Client: What is the target, and where is its site?

Consultant: It is a cation transporter from a Flavobacteriales bacterium, possibly just one domain. The site spans its N-terminal stretch, a helix end with the following loop, and neighbouring strands.

Client: The target sequence is MSTPGNDTASTVTYRFATTGITCAGCANRAGSILSGLRGVISARVDHVTNTAEIKVVRDMLTFDDLLAALRPAGYGLVREAA

The starting nanobody is QVQLQESGGGLVQAGGSLRLSCAVSGSSGRIFNMGWYRQAPGKQREFVASINEDGIPNYRDSVKGRFTISRDNAKNTVYLQMNSLKPEDTAVYYCNALELSYEDGNTVYYYWGQGTQVTVSS

How should I read your answers?

Consultant: All structures and binding outcomes here are computed, not measured. Numbering runs sequentially along each chain. Each design adds mutations to the nanobody baseline, the best design so far.

Client: What does G to E at position 105 do?

Consultant: Predicted binding is about unchanged, so the baseline stays. Either residue at this CDR3 position hydrogen-bonds to target K55 through its backbone, and glutamate adds no salt bridge.

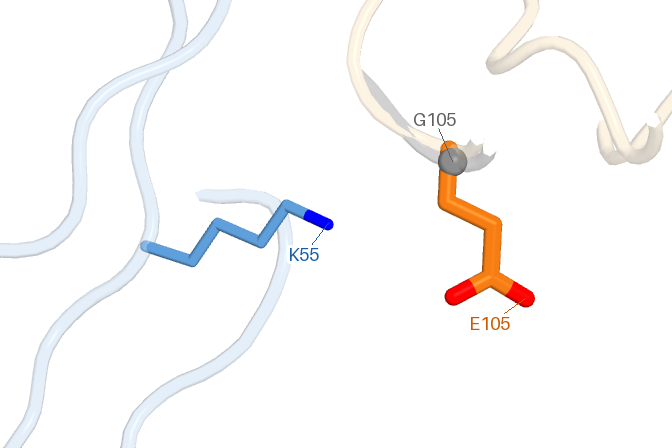
G to E at position 105 near target K55, with the old side chain gray, the new orange and target residues blue. Only one of the repeated predictions is pictured each time, with dashes for its possible hydrogen bonds; the text counts only contacts that most of the models share.

Client: And F to Y at position 32 with L to D at position 98?

Consultant: That is expected to be a weaker binder. F32 in CDR1 rests against target I41 and V57, and L98 in CDR3 against target M60. The variant has no reliable pose; either mutation may bring unwelcome polarity to these greasy contacts.

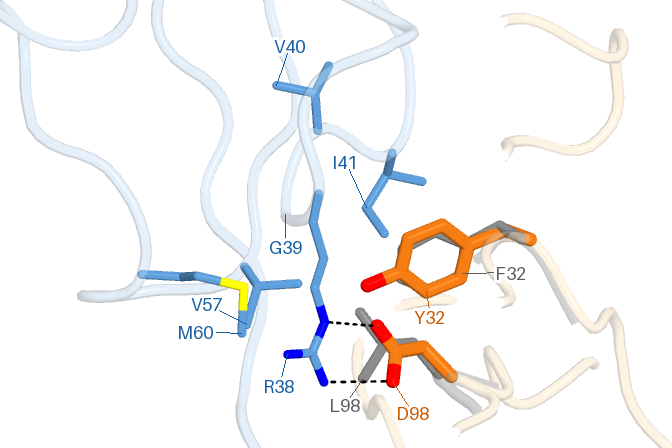
F to Y at position 32 and L to D at position 98, near target I41, V57 and M60.

Client: How about L to D at position 100?

Consultant: We expect a weaker binder. L100 in CDR3 leans on target I41, and with aspartate the pose becomes uncertain. A short, charged side chain probably covers isoleucine poorly.

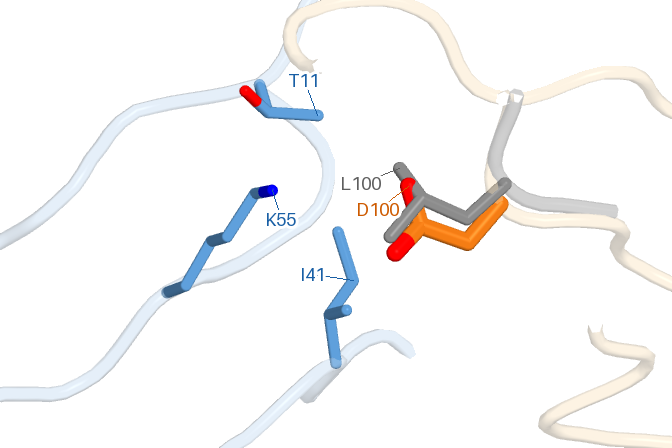
L to D at position 100, near target T11, I41 and K55.

Client: What about V to Q at position 108 with Y to L at position 110?

Consultant: This is expected to be a much weaker binder. Binder V108 and Y110 pair backbones with target A9 and D7, like adjacent strands, while their side chains reach target V57 and M60. No dependable pose remains, and either mutation could be responsible.

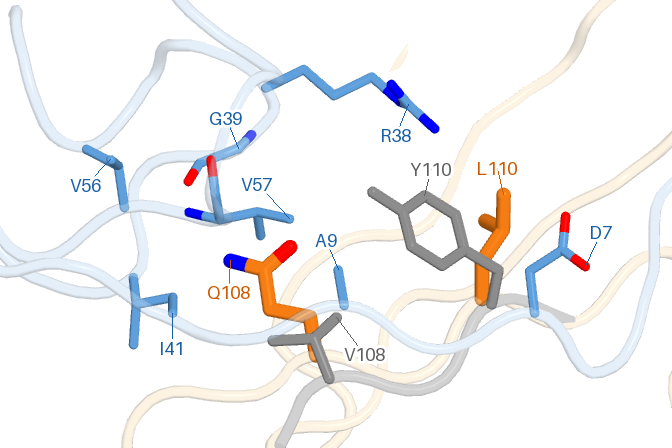
V to Q at position 108 and Y to L at position 110, overlaid on the earlier pose near target D7, A9 and V57.

Client: L to Y at position 100 with N to T at position 106?

Consultant: A weaker binder is expected. The pair alters the leucine touching target I41 and the CDR3 asparagine that hydrogen-bonds to target T11. The new pose is too uncertain to show which matters.

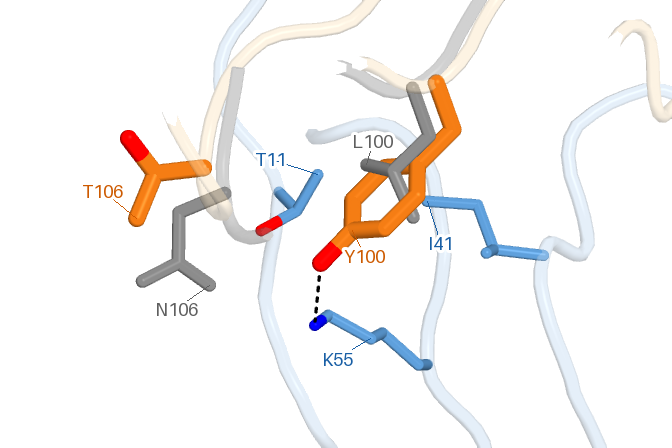
L to Y at position 100 and N to T at position 106, near target T11 and I41.

Client: R to N at position 30 with V to I at position 108?

Consultant: It is expected to be a far weaker binder, with no trustworthy pose. R30 in CDR1 hydrogen-bonds to the backbone of target I41. Asparagine may fall short, or isoleucine may crowd target V57.

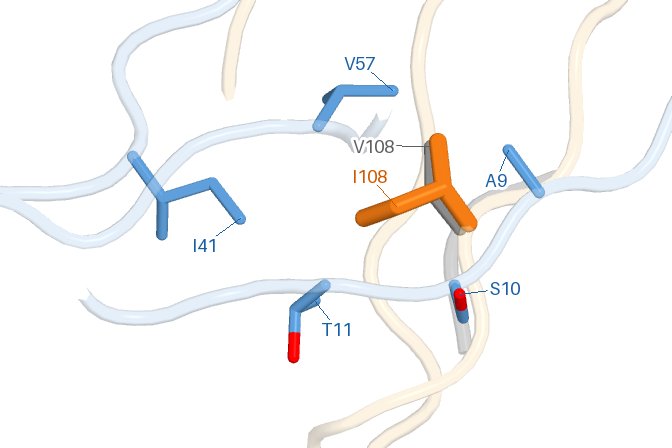
V to I at position 108, near target A9 and V57.

Client: What happens with F to V at position 32?

Consultant: Expect a much weaker binder, again without a settled pose. Valine is still hydrophobic, so the ring's size and shape probably matter for spanning target I41 and V57.

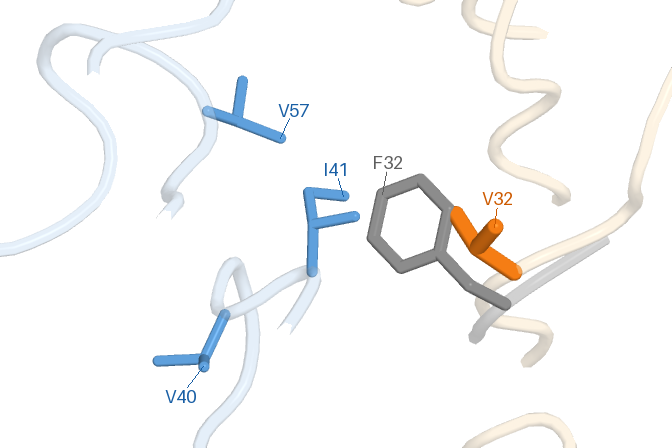
F to V at position 32, near target V40, I41 and V57.

Client: And Y to L at position 111?

Consultant: This is expected to be a stronger binder and becomes the baseline. The CDR3 tyrosine only grazes target N6, and leucine makes no lasting contact. Binder T107 now meets target T8, while binder F47 leaves target R38. These shifts don't clearly explain the gain.

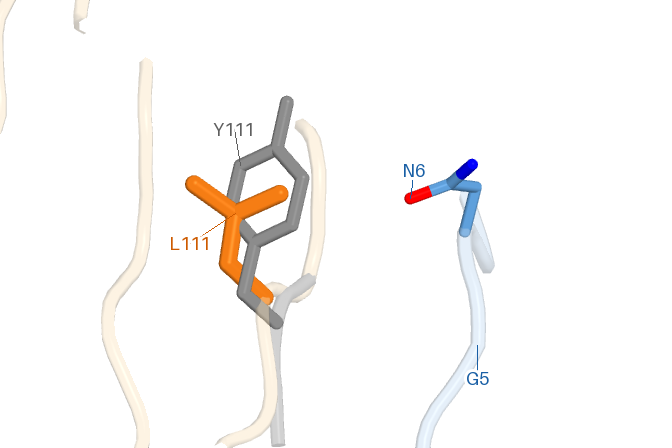
Y to L at position 111, near target G5 and N6.

Client: N to L at position 58 with V to L at position 108?

Consultant: A far weaker binder is expected, with its placement unresolved. N58 in CDR2 gives up a hydrogen bond to the backbone of target G36. Leucine may also fit badly against target V57, but the effects can't be separated.

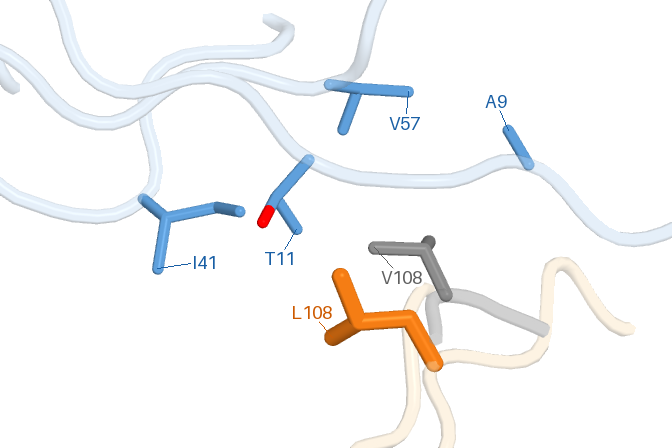
V to L at position 108, overlaid on the earlier pose near target A9 and V57.

Client: How does L to F at position 100 fare?

Consultant: It is expected to be a weaker binder. The ring keeps leucine's contact with target I41 and adds target T11 and K55. Extra contacts don't explain a loss; perhaps leucine's shape simply fits better.

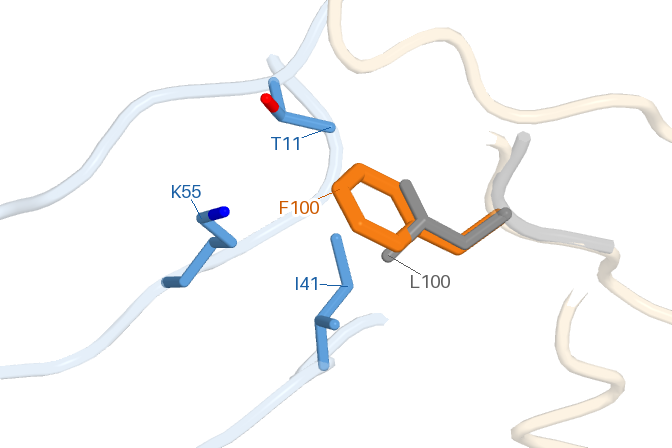
L to F at position 100, near target T11, I41 and K55.

Client: S to D at position 50 with N to I at position 58?

Consultant: This CDR2 pair is expected to make a much stronger binder, and both carry forward. Serine hardly reaches target R38, whereas aspartate forms a salt bridge with it. Isoleucine trades asparagine's hydrogen bond for packing against target G36 and L37. Binder F32 and N33 also engage target G39. Charge pairing and hydrophobic contact could both contribute.

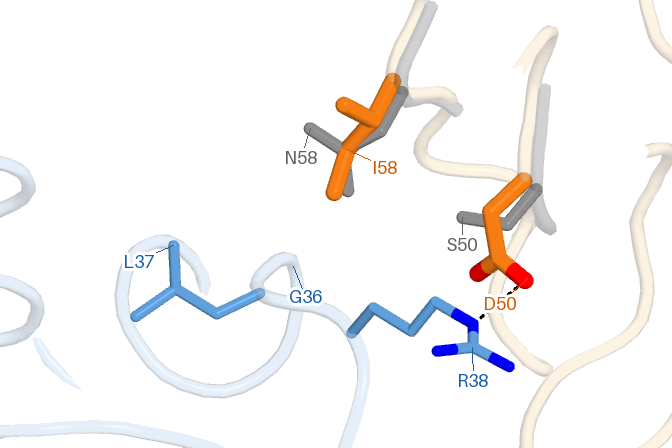
S to D at position 50 and N to I at position 58, near target G36, L37 and R38.

Client: G to E at position 105 with N to D at position 106?

Consultant: Predicted binding stays level, so neither is kept. The backbone bond to target K55 persists, and aspartate retains most of asparagine's hydrogen bonding to target T11, plausibly because their shapes are alike.

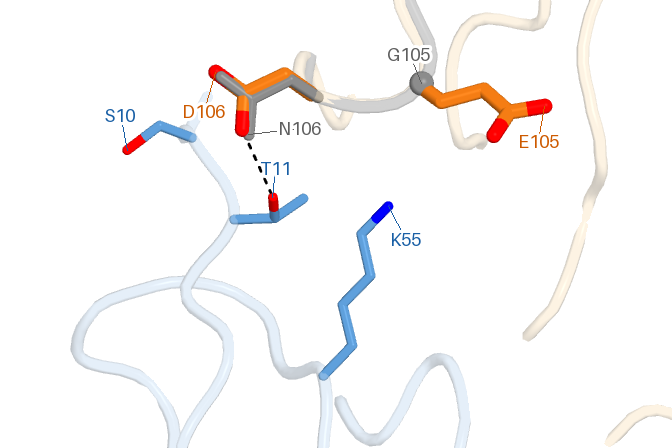
G to E at position 105 and N to D at position 106, near target T11 and K55.

Client: D to P at position 50 with N to K at position 52?

Consultant: We expect a far weaker binder, lacking any clear pose. Proline cannot form the salt bridge to target R38, and lysine replaces a CDR2 asparagine bonded to the backbone of target S35. Either could be costly.

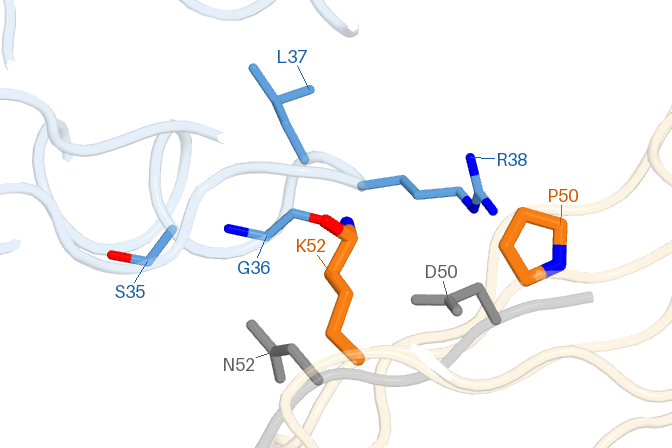
D to P at position 50 and N to K at position 52, near target S35 and R38.

Client: What about L to A at position 98?

Consultant: That is expected to be a much weaker binder. Leucine touches target R38 and M60, while alanine holds neither. Binder F32 and N33 also lose target G39, suggesting leucine's bulk supports its neighbours.

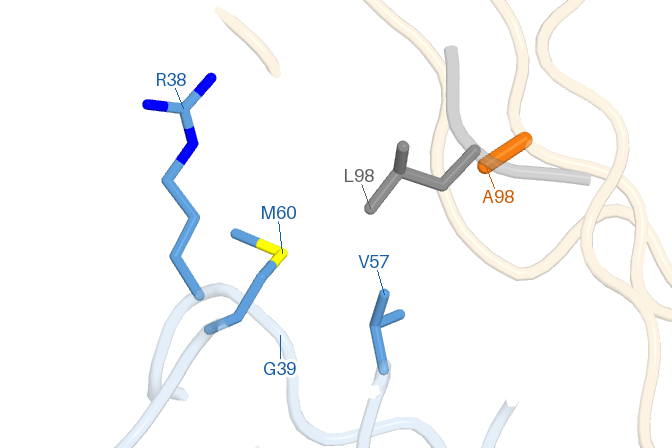
L to A at position 98, near target R38, G39 and M60.

Client: T to M at position 107 with V to H at position 108?

Consultant: Expect a far weaker binder with an unreliable pose. Threonine lies against target T8 and valine against target V57. Larger residues may disturb the strand pairing, though neither is isolated here.

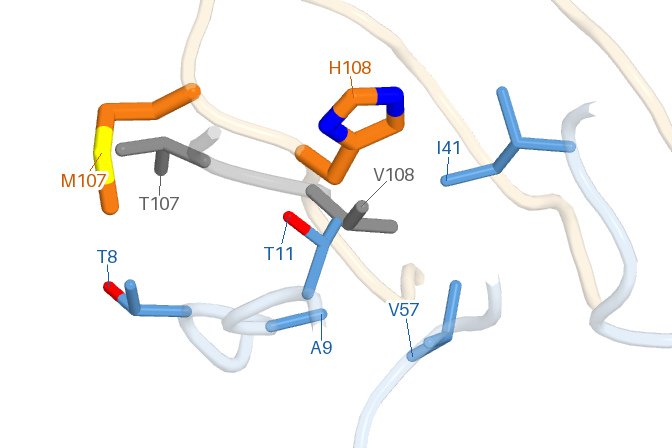
T to M at position 107 and V to H at position 108, near target T8, A9 and V57.

Client: G to E at position 105 with Y to I at position 110?

Consultant: A stronger binder is expected, and both join the baseline. The backbone bonds to target K55 and D7 persist. Isoleucine keeps target M60 but drops tyrosine's contacts with target T8 and A9, while binder R45, Y94 and L111 pick up target P4, T3 and N6. Glutamate was neutral earlier, so isoleucine is the likelier cause, perhaps letting the target's tail settle closer.

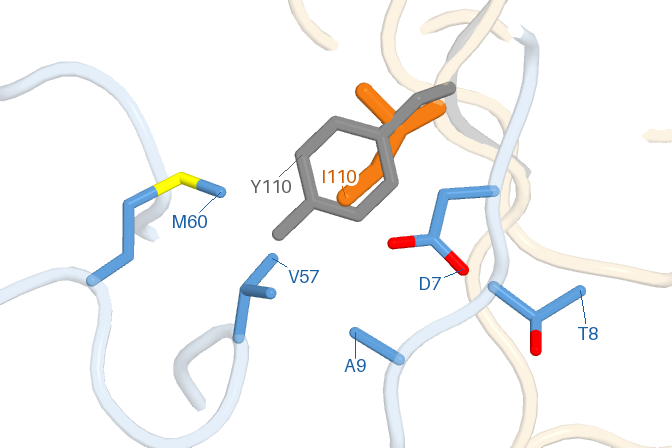
Y to I at position 110, near target D7, T8, A9 and M60.

Client: D to S at position 50 with L to M at position 98?

Consultant: This is expected to be a weaker binder. Methionine keeps leucine's contacts with target R38 and M60, but serine loses the salt bridge, and binder F32 and N33 release target G39. The missing charge is a plausible, unproven cause.

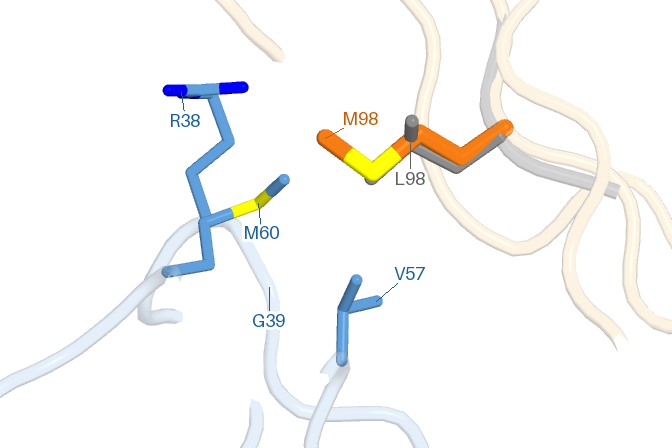
L to M at position 98, near target R38, G39 and M60.

Client: And F to N at position 32?

Consultant: A much weaker binder is expected. Phenylalanine covers target G39, V40, I41 and V57; asparagine merely brushes V40 and I41. Binder R30 and N33 lose hydrogen bonds too, so the ring seems to anchor CDR1.

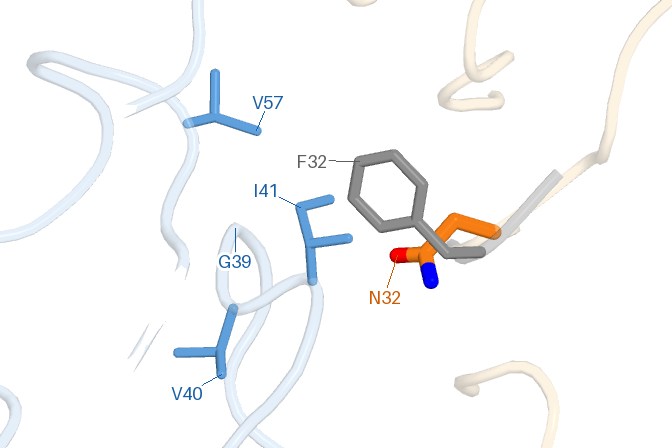
F to N at position 32, near target G39, V40, I41 and V57.

Client: R to G at position 30?

Consultant: We expect a weaker binder. Arginine lies along target I41 and hydrogen-bonds to its backbone. Glycine keeps neither contact, presumably for lack of reach.

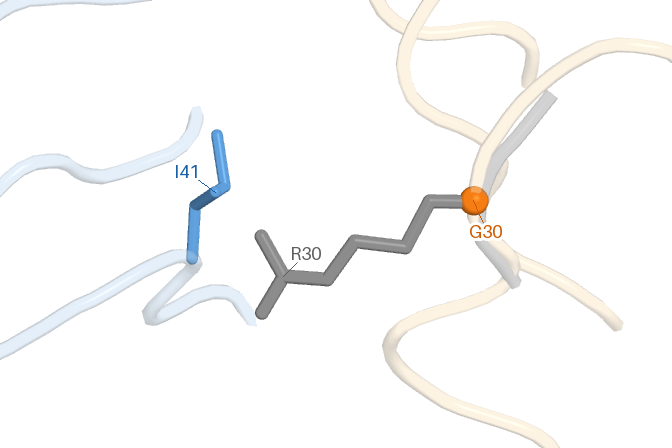
R to G at position 30, near target I41.

Client: Which design is best overall?

Consultant: The one carrying D50, I58, E105, I110 and L111. It is expected to be a much stronger binder than the start, with a confidently modelled interface: QVQLQESGGGLVQAGGSLRLSCAVSGSSGRIFNMGWYRQAPGKQREFVADINEDGIPIYRDSVKGRFTISRDNAKNTVYLQMNSLKPEDTAVYYCNALELSYEDENTVYILWGQGTQVTVSS

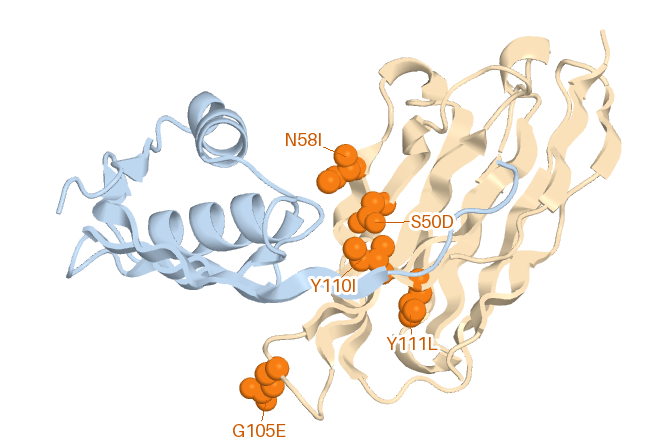
The final complex, target pale blue and binder pale orange, with side chains that differ from the start as orange spheres.

Client: So what does this target want?

Consultant: The predictions favor binder F32, L98 and L100 over the hydrophobic surface of target I41, V57 and M60, with the long R30 alongside. Around target R38 they favor an acidic D50 and hydrogen bonds from binder Y37 and N96, with hydrophobic I58 against target L37. They also favor CDR3 backbone pairing with target D7, A9 and T11, keeping valine at binder position 108 and aliphatic residues at 110 and 111.

They argue against shrinking binder F32, L98 or R30, and against acids or rings at position 100. Every design replacing binder V108 is predicted far weaker, though each carries another mutation.